# Designing a Nanobody Against 2'-5' RNA Ligase from Actinomycetes

Target, 2'-5' RNA ligase from Actinomycetes (possibly one domain of it): MTMTRTRERGELEGQVMLLLWENEGTLSARELQALFSEPVPAYTTLMTALTRLEKKGRVVRSGPSPRKLRFAATRSDDQHAGDSMRTALDKAGDRQAALLSFAGNLSSDDVALLRKAFGEESAPSHP

Starting nanobody, numbered straight along the chain: DVQLQASGGGSVQAGGSLRLSCVASQNISSFYVLGWYRQVPGSQRERVALIGRRLTEYAGSVEGRFTISRDNAKNSIYLQMNNLKPEDSAVYYCRAVDYNDYWGQGTQVTVSS

Here is the predicted structure of the unmutated complex.
């Protein structure tokens, strides 16, 4: 038997957001709780965090009834697309080759957008 | 209300194999999270394997030896346990999660050296 160490509020909210993002779709509070690694938050603690995140506009709730609520991260299409690209890169066996292949297939408009995005800062790349 | 019936436990010598089964009273295709947990007397119940929609996770101590699977047509969850060790001796519980937690009654696994 072990007393589970309590996370600080911001740390718990961050972990909730990561789990919601990683598990695409909508999750009940019980499903979300089951996905936590140790320490697993108490159900009421998790519900409080979800309510706070909802008030901040970071989570939306839905469901057919008050007893069957599900939660999903609020995110723009652009944020979702960016996260999916990052995930694909992280899974690549050769990250440099994946980046070069991706870049080689970009349209000229897309290249211009990327140059604008990187033009004010050093690009995070390795020769 | 969902009821889970676990079976397949028994006694086996170290290095042996067992397959646990868990049959649900209703369709399991709607459950996002299904899992197997185990508990030895006097200890906390620990997660052994978990199967979600996208991901399957295992406790480090069983990775490579145990395989969780689901068969939606049979409303069943399985745990294939290979290369069993005495440390794997425990009562094994299946779990299904939707808006509520549902647990099986447990099935005893005993591994002798």
């Amino acid at each position: 038997m072990t007393m589970t160490r309590t996370r600080e509020r911001g740390e718990l909210e961050g972990q909730v957001m990561l789990l919601l993002w990683e598990n695409e779709g909508t999750l009940s509070a019980r499903e979300l709780q089951a996905l936590f690694s140790e320490p697993v938050p108490a159900y009421t603690t998790l519900m409080t965090a979800l309510t706070r995140l909802e008030k901040k506009g970071r989570v939306v709730r839905s469901g057919p009834s008050p007893r069957k609520l599900r939660f999903a991260a609020t995110r723009s299409d652009d944020q979702h697309a960016g996260d999916s690209m990052r995930t694909a890169l992280d899974k690549a066996g050769d990250r440099q080759a994946a980046l070069l292949s991706f870049a080689g297939n970009l349209s000229s408009d897309d290249v211009a957008l990327l140059r604008k995005a990187f033009g004010e800062e050093s690009a995070p790349s390795h020769p | 209300d969902v009821q889970l019936q676990a079976s397949g436990g028994g006694s086996v010598q170290a290095g042996g194999s067992l397959r646990l089964s868990c049959v649900a009273s209703q369709n399991i295709s709607s459950f996002y999270v299904l899992g197997w947990y185990r508990q030895v007397p006097g200890s906390q119940r620990e997660r052994v394997a978990l199967i979600g929609r996208r991901l399957t996770e295992y406790a480090g101590s069983v990775e490579g030896r145990f395989t969780i699977s689901r068969d939606n047509a049979k409303n069943s969850i399985y745990l294939q346990m290979n290369n069993l060790k005495p440390e794997d001796s425990a009562v094994y519980y299946c779990r299904a999660v939707d808006y509520n937690d549902y647990w099986g009654q447990g099935t005893q696994v005993t591994v002798s050296s």

Every structure and every binding outcome here is computed, not measured, so take each effect as a model's prediction.

## Y32→H and Y99→M

Our first mutant carries two edits. Y32, in the binder's CDR1, packs against the target's L27 and E31. Y99, in CDR3, lies against S28, K68, L69 and R70 of the target and also hydrogen-bonds to R70. What happens if we make them histidine and methionine?

The pair is predicted to be damaging, so the baseline stays as it was. The model offers no dependable placement for the mutant, so we can't read its new contacts. One plausible reason is that methionine has neither the aromatic ring nor the hydroxyl that Y99 brings, but Y32→H may share the blame.

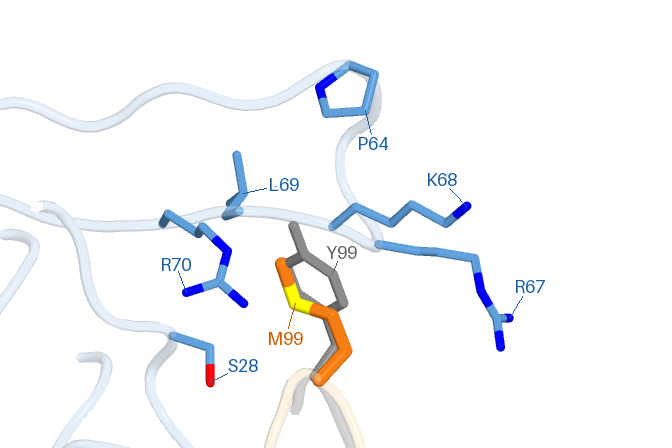
Close-up of Y99→M, with the old side chain in gray, the new one in orange and target residues S28, P64, R67, K68, L69 and R70 in blue. The close-ups each come from a single predicted structure, whose polar contacts are dashed; the discussion ignores those that don't recur across predictions.

## L50→F and N100→R

Next, L50 in CDR2 packs on the target's L35, and N100 in CDR3 only grazes the target's R30. The edits put phenylalanine at 50 and arginine at 100.

This mutant, too, is predicted to be damaging, and neither edit is kept. Its pose is too uncertain to give contacts. Arginine at 100 would bring a positive charge towards R30, which is also positive, and that may be part of the cost. The larger ring at 50 can't be judged separately.

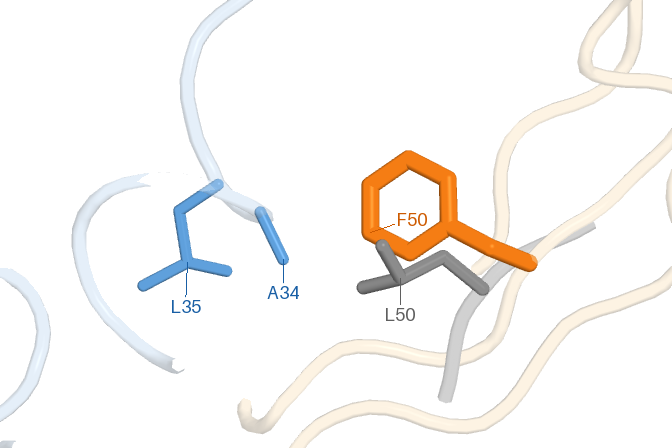
Close-up of L50→F, with target residues A34 and L35.

## Y99→M and N100→L

Here Y99→M returns with a different partner, N100→L. The starting contacts are the ones we have met: Y99 on S28, K68, L69 and R70, and N100 just reaching R30.

The prediction is severely damaging, and the baseline holds. Again there is no reliable pose to inspect. Both edits swap a polar side chain for a greasy one next to a basic part of the target, which probably suits it poorly. How much each edit contributes stays open.

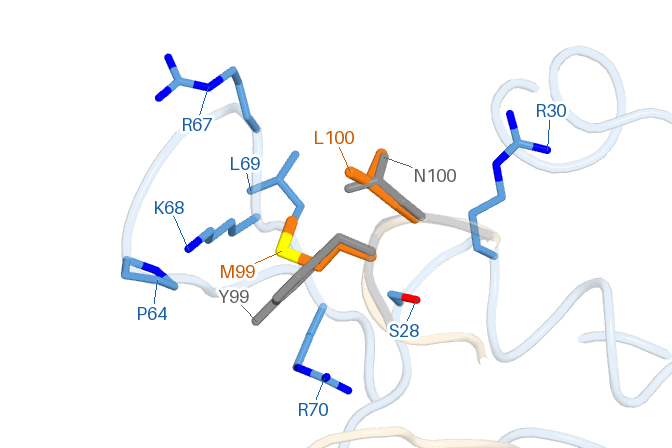
Close-up of Y99→M and N100→L, laid onto the earlier design's pose, with target residues S28, R30, P64, R67, K68, L69 and R70.

## L50→E and R95→M

Back to L50, which packs on the target's L35, this time changed to glutamate. With it comes R95→M, at the start of CDR3, where the arginine only brushes A34 of the target.

Together these edits are predicted to be heavily damaging, and we discard them. The model can't place the mutant with confidence. The likelier culprit is the charge at 50, since glutamate is a poor neighbor for a leucine, though R95→M is not cleared.

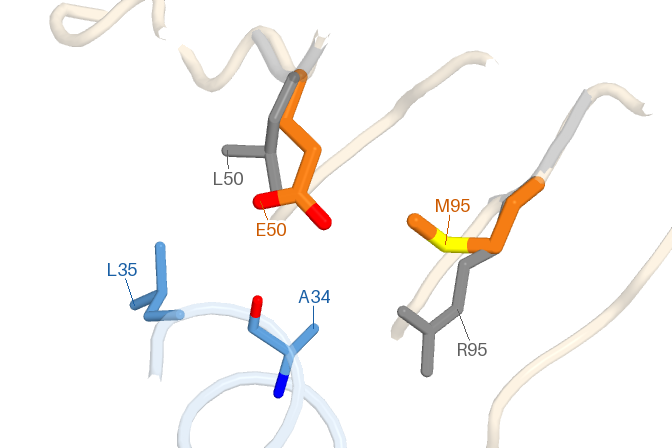
Close-up of L50→E and R95→M, laid onto the earlier design's pose, with target residues A34 and L35.

## R54→H and D98→R

R54, in CDR2, does a lot in the baseline: it hydrogen-bonds to the backbone of the target's E22, packs on E24 and forms a salt bridge with E24. D98, in CDR3, uses its own backbone to hydrogen-bond to S28. The edits are histidine at 54 and arginine at 98.

A large loss is what the model expects: the mutant is predicted to be strongly damaging, and the baseline is unchanged. No trustworthy contacts come with it. Charge offers a reasonable explanation, as the first edit weakens a positive partner for E24 and the second puts a positive side chain near the target's R70.

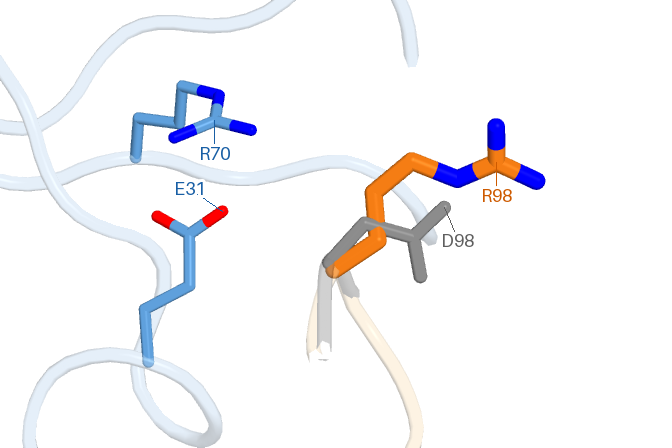
Close-up of D98→R, laid onto the earlier design's pose, with target residues E31 and R70.

## V33→F and N100→L

V33 in CDR1 packs on the target's E31 and L35. This mutant makes it phenylalanine and brings back N100→L, beside R30.

It is predicted to be severely damaging, so V33 and N100 both stay. With no settled pose, the contacts explain nothing directly. Phenylalanine may simply be too large for the space valine fills, but N100→L is present as well.

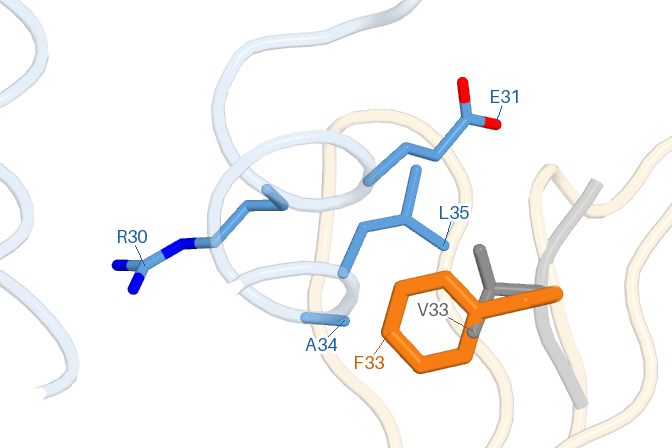
Close-up of V33→F, laid onto the earlier design's pose, with target residues R30, E31, A34 and L35.

## Y32→N and N100→D

Now Y32, which packs on L27 and E31, becomes asparagine, and N100, grazing R30, becomes aspartate.

This pair is predicted to be advantageous, and both edits are carried into the baseline. N32 still packs on L27 and E31 and adds a hydrogen bond to E31, while D100 touches R30 as lightly as N100 did. A polar side chain facing E31 and a negative one near R30 both make chemical sense, though the two effects are not separated.

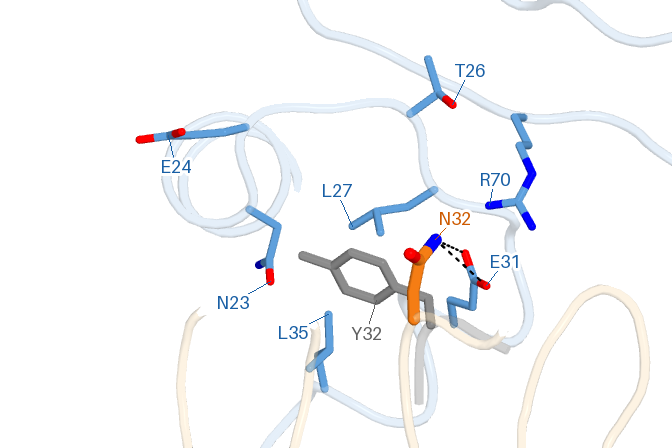
Close-up of Y32→N, with target residues N23, E24, T26, L27, E31, L35 and R70.

## V33→S and L50→Y

In the new baseline, V33 packs on E31 and L35, while L50 makes only light contact with A34 and L35. The edits are serine at 33 and tyrosine at 50.

The outcome is predicted to be damaging, and neither edit goes forward. Y50 does pack on L35, but S33 barely reaches E31. Elsewhere N32 loses its contacts with L27 and E31, and R47, a framework residue, loses a hydrogen bond to the backbone of F36. It seems that the contact gained at 50 doesn't pay for those lost around it.

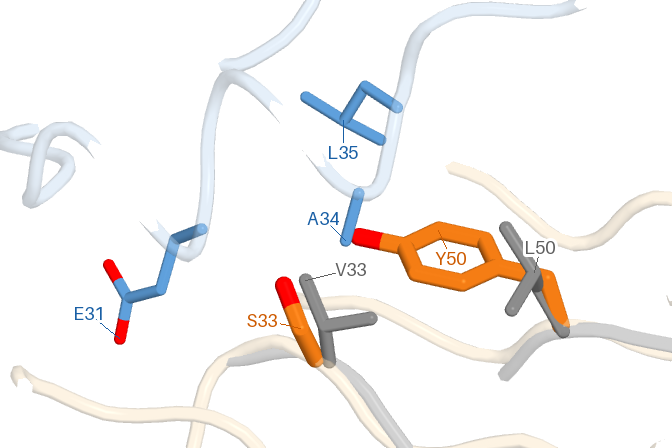
Close-up of V33→S and L50→Y, with target residues E31, A34 and L35.

## R54→Y and V97→H

R54 holds a salt bridge with the target's E24. V97, in CDR3, packs on R30 and E31. This mutant has tyrosine at 54 and histidine at 97.

Both edits are dropped, because the combination is predicted to be severely damaging. There is no dependable pose to read. Tyrosine can't replace the positive charge that pairs with E24, which may explain some of the loss; V97→H could account for the rest.

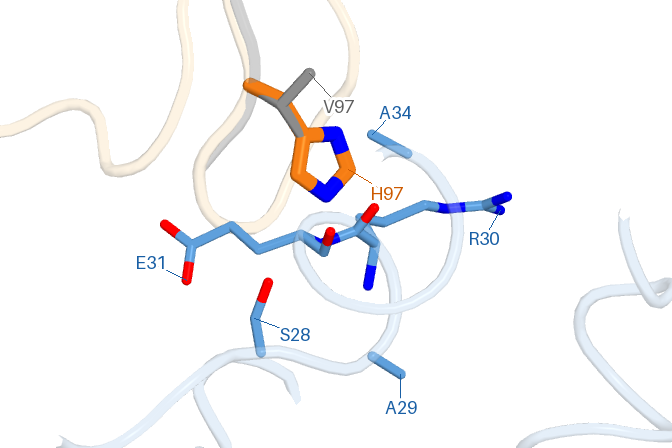
Close-up of V97→H, laid onto the earlier design's pose, with target residues S28, A29, R30, E31 and A34.

## D98→I and Y99→E

These neighbors in CDR3 change together. D98 gives a backbone hydrogen bond to S28; Y99 packs on S28, K68, L69 and R70 and hydrogen-bonds to R70. They become isoleucine and glutamate.

Is a negative charge beside K68 and R70 an improvement? Not by this prediction, which is strongly damaging, and the baseline remains. The contacts are visible this time: I98 keeps the backbone hydrogen bond, and E99 packs on K68 and forms a salt bridge with R70. Packing on S28 and L69 is gone, so the salt bridge probably doesn't make up for the lost aromatic surface, with D98→I as a possible second cost.

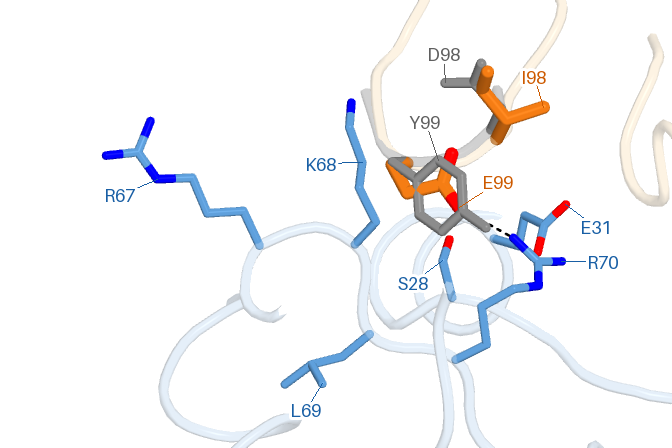
Close-up of Y99→E and D98→I, with target residues S28, E31, R67, K68, L69 and R70.

## R95→K and D98→S

R95 brushes A34, and D98 keeps its backbone hydrogen bond to S28. The edits are lysine and serine.

The mutant is predicted to be damaging, and we leave the baseline alone. K95 has no steady contact with the target, yet S98 holds the same backbone hydrogen bond. Since that bond survives, the loss of aspartate's negative charge near R70 is a possible reason, but R95→K is equally in play.

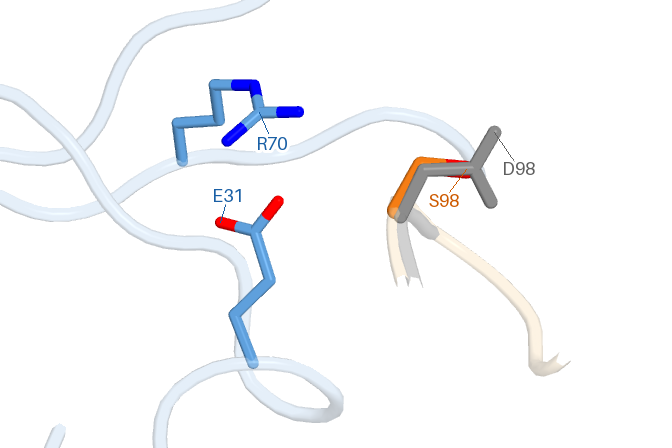
Close-up of D98→S, with target residues E31 and R70.

## N32→E, V33→H and V97→T

Three edits come at once. N32 packs on L27 and E31 and hydrogen-bonds to E31; V33 packs on E31 and L35; V97 packs on R30 and E31. They become glutamate, histidine and threonine.

Taken together they are predicted to be severely damaging, and none is kept. The modelled pose is too unsure for contacts. E32 would set one negative charge near another, at E31, which is a likely problem, but the three edits can't be told apart.

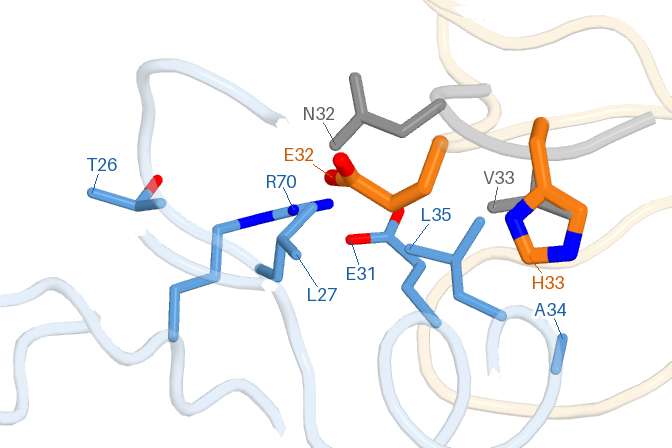
Close-up of N32→E and V33→H, laid onto the earlier design's pose, with target residues T26, L27, E31, A34, L35 and R70.

## V33→L and L55→V

V33 again packs on E31 and L35, and L55 in CDR2 lightly touches the target's N23. This mutant has leucine at 33 and valine at 55.

It is predicted to be tolerated, with about the same standing as the baseline, which we keep. L33 packs on the same two residues and V55 touches N23 just as lightly, although N32 loses its packing on L27. Swapping one nonpolar side chain for another of similar size likely changes little here.

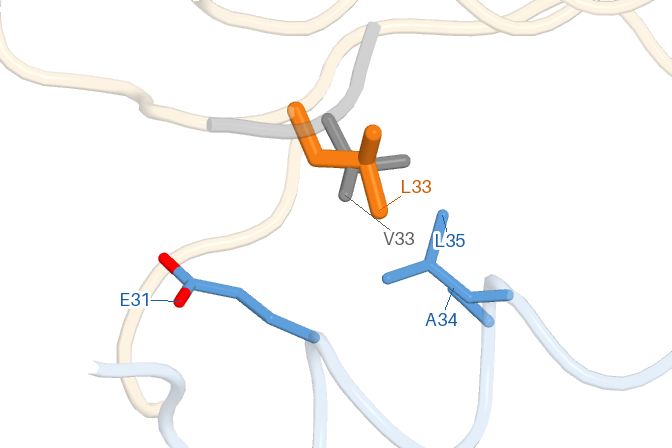
Close-up of V33→L, with target residues E31, A34 and L35.

## G52→F, L55→R and E57→Q

All three edits fall in CDR2. G52 and E57 have no steady contact with the target, and L55 only grazes N23. They become phenylalanine, arginine and glutamine.

The trio is predicted to be advantageous and joins the baseline. F52 packs on N23, L27 and L35, R55 hydrogen-bonds to N23, and Q57 still touches nothing. R53 gains hydrogen bonds to the backbone of E24 and T26, despite sitting near the like-charged R70. There are losses too: N32 leaves L27, V33 leaves L35, and R54 gives up its salt bridge with E24. The new nonpolar surface at 52 is a likely contributor, though not a proven one.

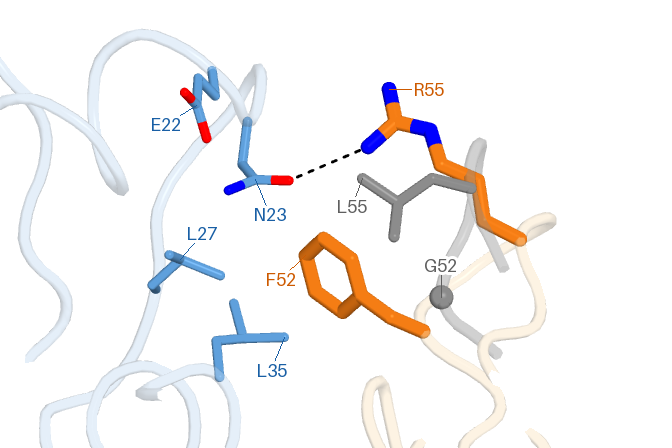
Close-up of G52→F and L55→R, with target residues E22, N23, L27 and L35.

## F31→I and V33→A

Two CDR1 neighbors are next. F31 makes no steady contact with the target, and V33 packs on E31. The edits are isoleucine and alanine.

This mutant is predicted to be advantageous, so both edits enter the baseline. Neither I31 nor A33 has a steady contact of its own, and N32 stops packing on E31, while F52 begins to. That shift may help, but the contacts don't fully explain the gain.

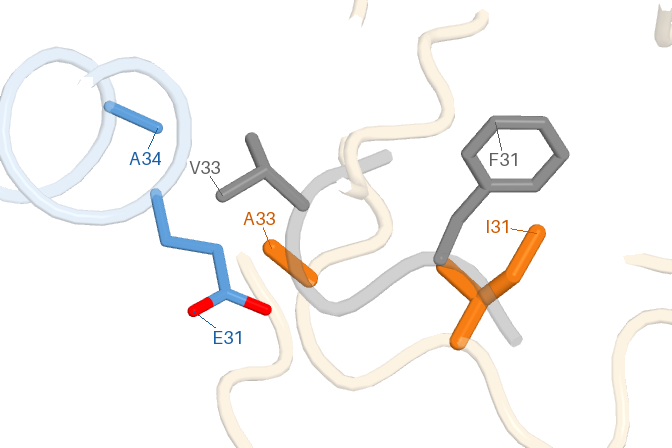
Close-up of V33→A and F31→I, with target residues E31 and A34.

## R53→H and D98→K

R53 hydrogen-bonds to the backbone of E24 and T26, with the like charge of R70 close by. D98 makes its backbone hydrogen bond to S28. They become histidine and lysine.

The prediction is damaging, and the baseline stands. H53 has no steady contact with the target; K98 keeps the backbone hydrogen bond. Losing R53's hydrogen bonds is a likely cost, and a positive side chain at 98 may add to it.

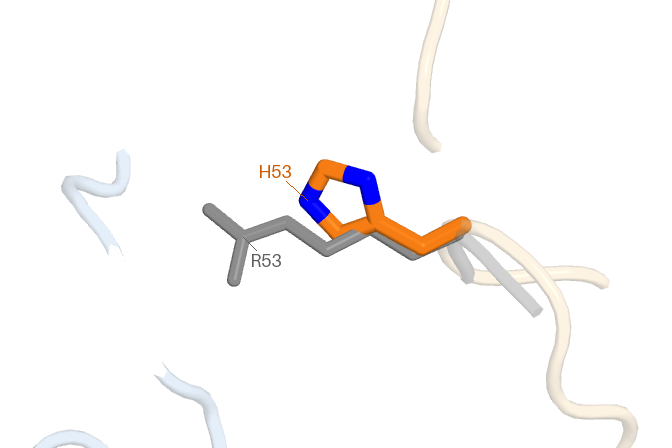
Close-up of R53→H, with the old binder laid onto the new pose and no target residue close enough to be drawn.

## The final design

The best design overall is the mutant that added F31→I and V33→A. It also carries Y32→N, N100→D, G52→F, L55→R and E57→Q, and it is predicted to be far better than the start, with moderate confidence in its interface.

Final nanobody: DVQLQASGGGSVQAGGSLRLSCVASQNISSINALGWYRQVPGSQRERVALIFRRRTQYAGSVEGRFTISRDNAKNSIYLQMNNLKPEDSAVYYCRAVDYDDYWGQGTQVTVSS

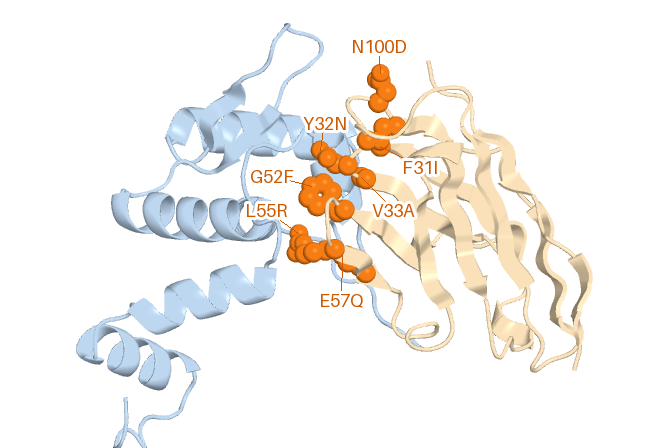
The whole final complex, with the target in pale blue, the binder in pale orange and the side chains that differ from the start as orange spheres.

## What this target wants from a binder

The predictions favor a large aromatic at 52, packing on N23, L27, E31 and L35 of the target. Around it, they favor arginines at 53 and 55, which hydrogen-bond to the E24 and T26 backbone and to N23. R47, never varied, hydrogen-bonds to the backbone of A34 and F36.

In CDR3, keep Y99: methionine and glutamate both did poorly, even when glutamate made a salt bridge with R70. Keep V97 on R30 and E31, as histidine and threonine came with large losses. Aspartate is favored at 98, where arginine, isoleucine, serine and lysine all sat in damaging mutants, and at 100, near R30, where leucine and arginine did too. D101, also never varied, forms a salt bridge with R30.

In CDR1, a neutral polar asparagine at 32 suits E31 better than glutamate appears to. Position 33 accepts small or medium nonpolar side chains; phenylalanine, serine and histidine are best avoided. At 50, leucine remains the safest choice over phenylalanine, tyrosine and especially glutamate.

Two cautions apply. R54 lost its salt bridge in an advantageous mutant, yet replacing it with histidine or tyrosine went badly, so keeping the arginine is prudent. And every mutant combined edits, so each of these lessons is a lead to test one edit at a time.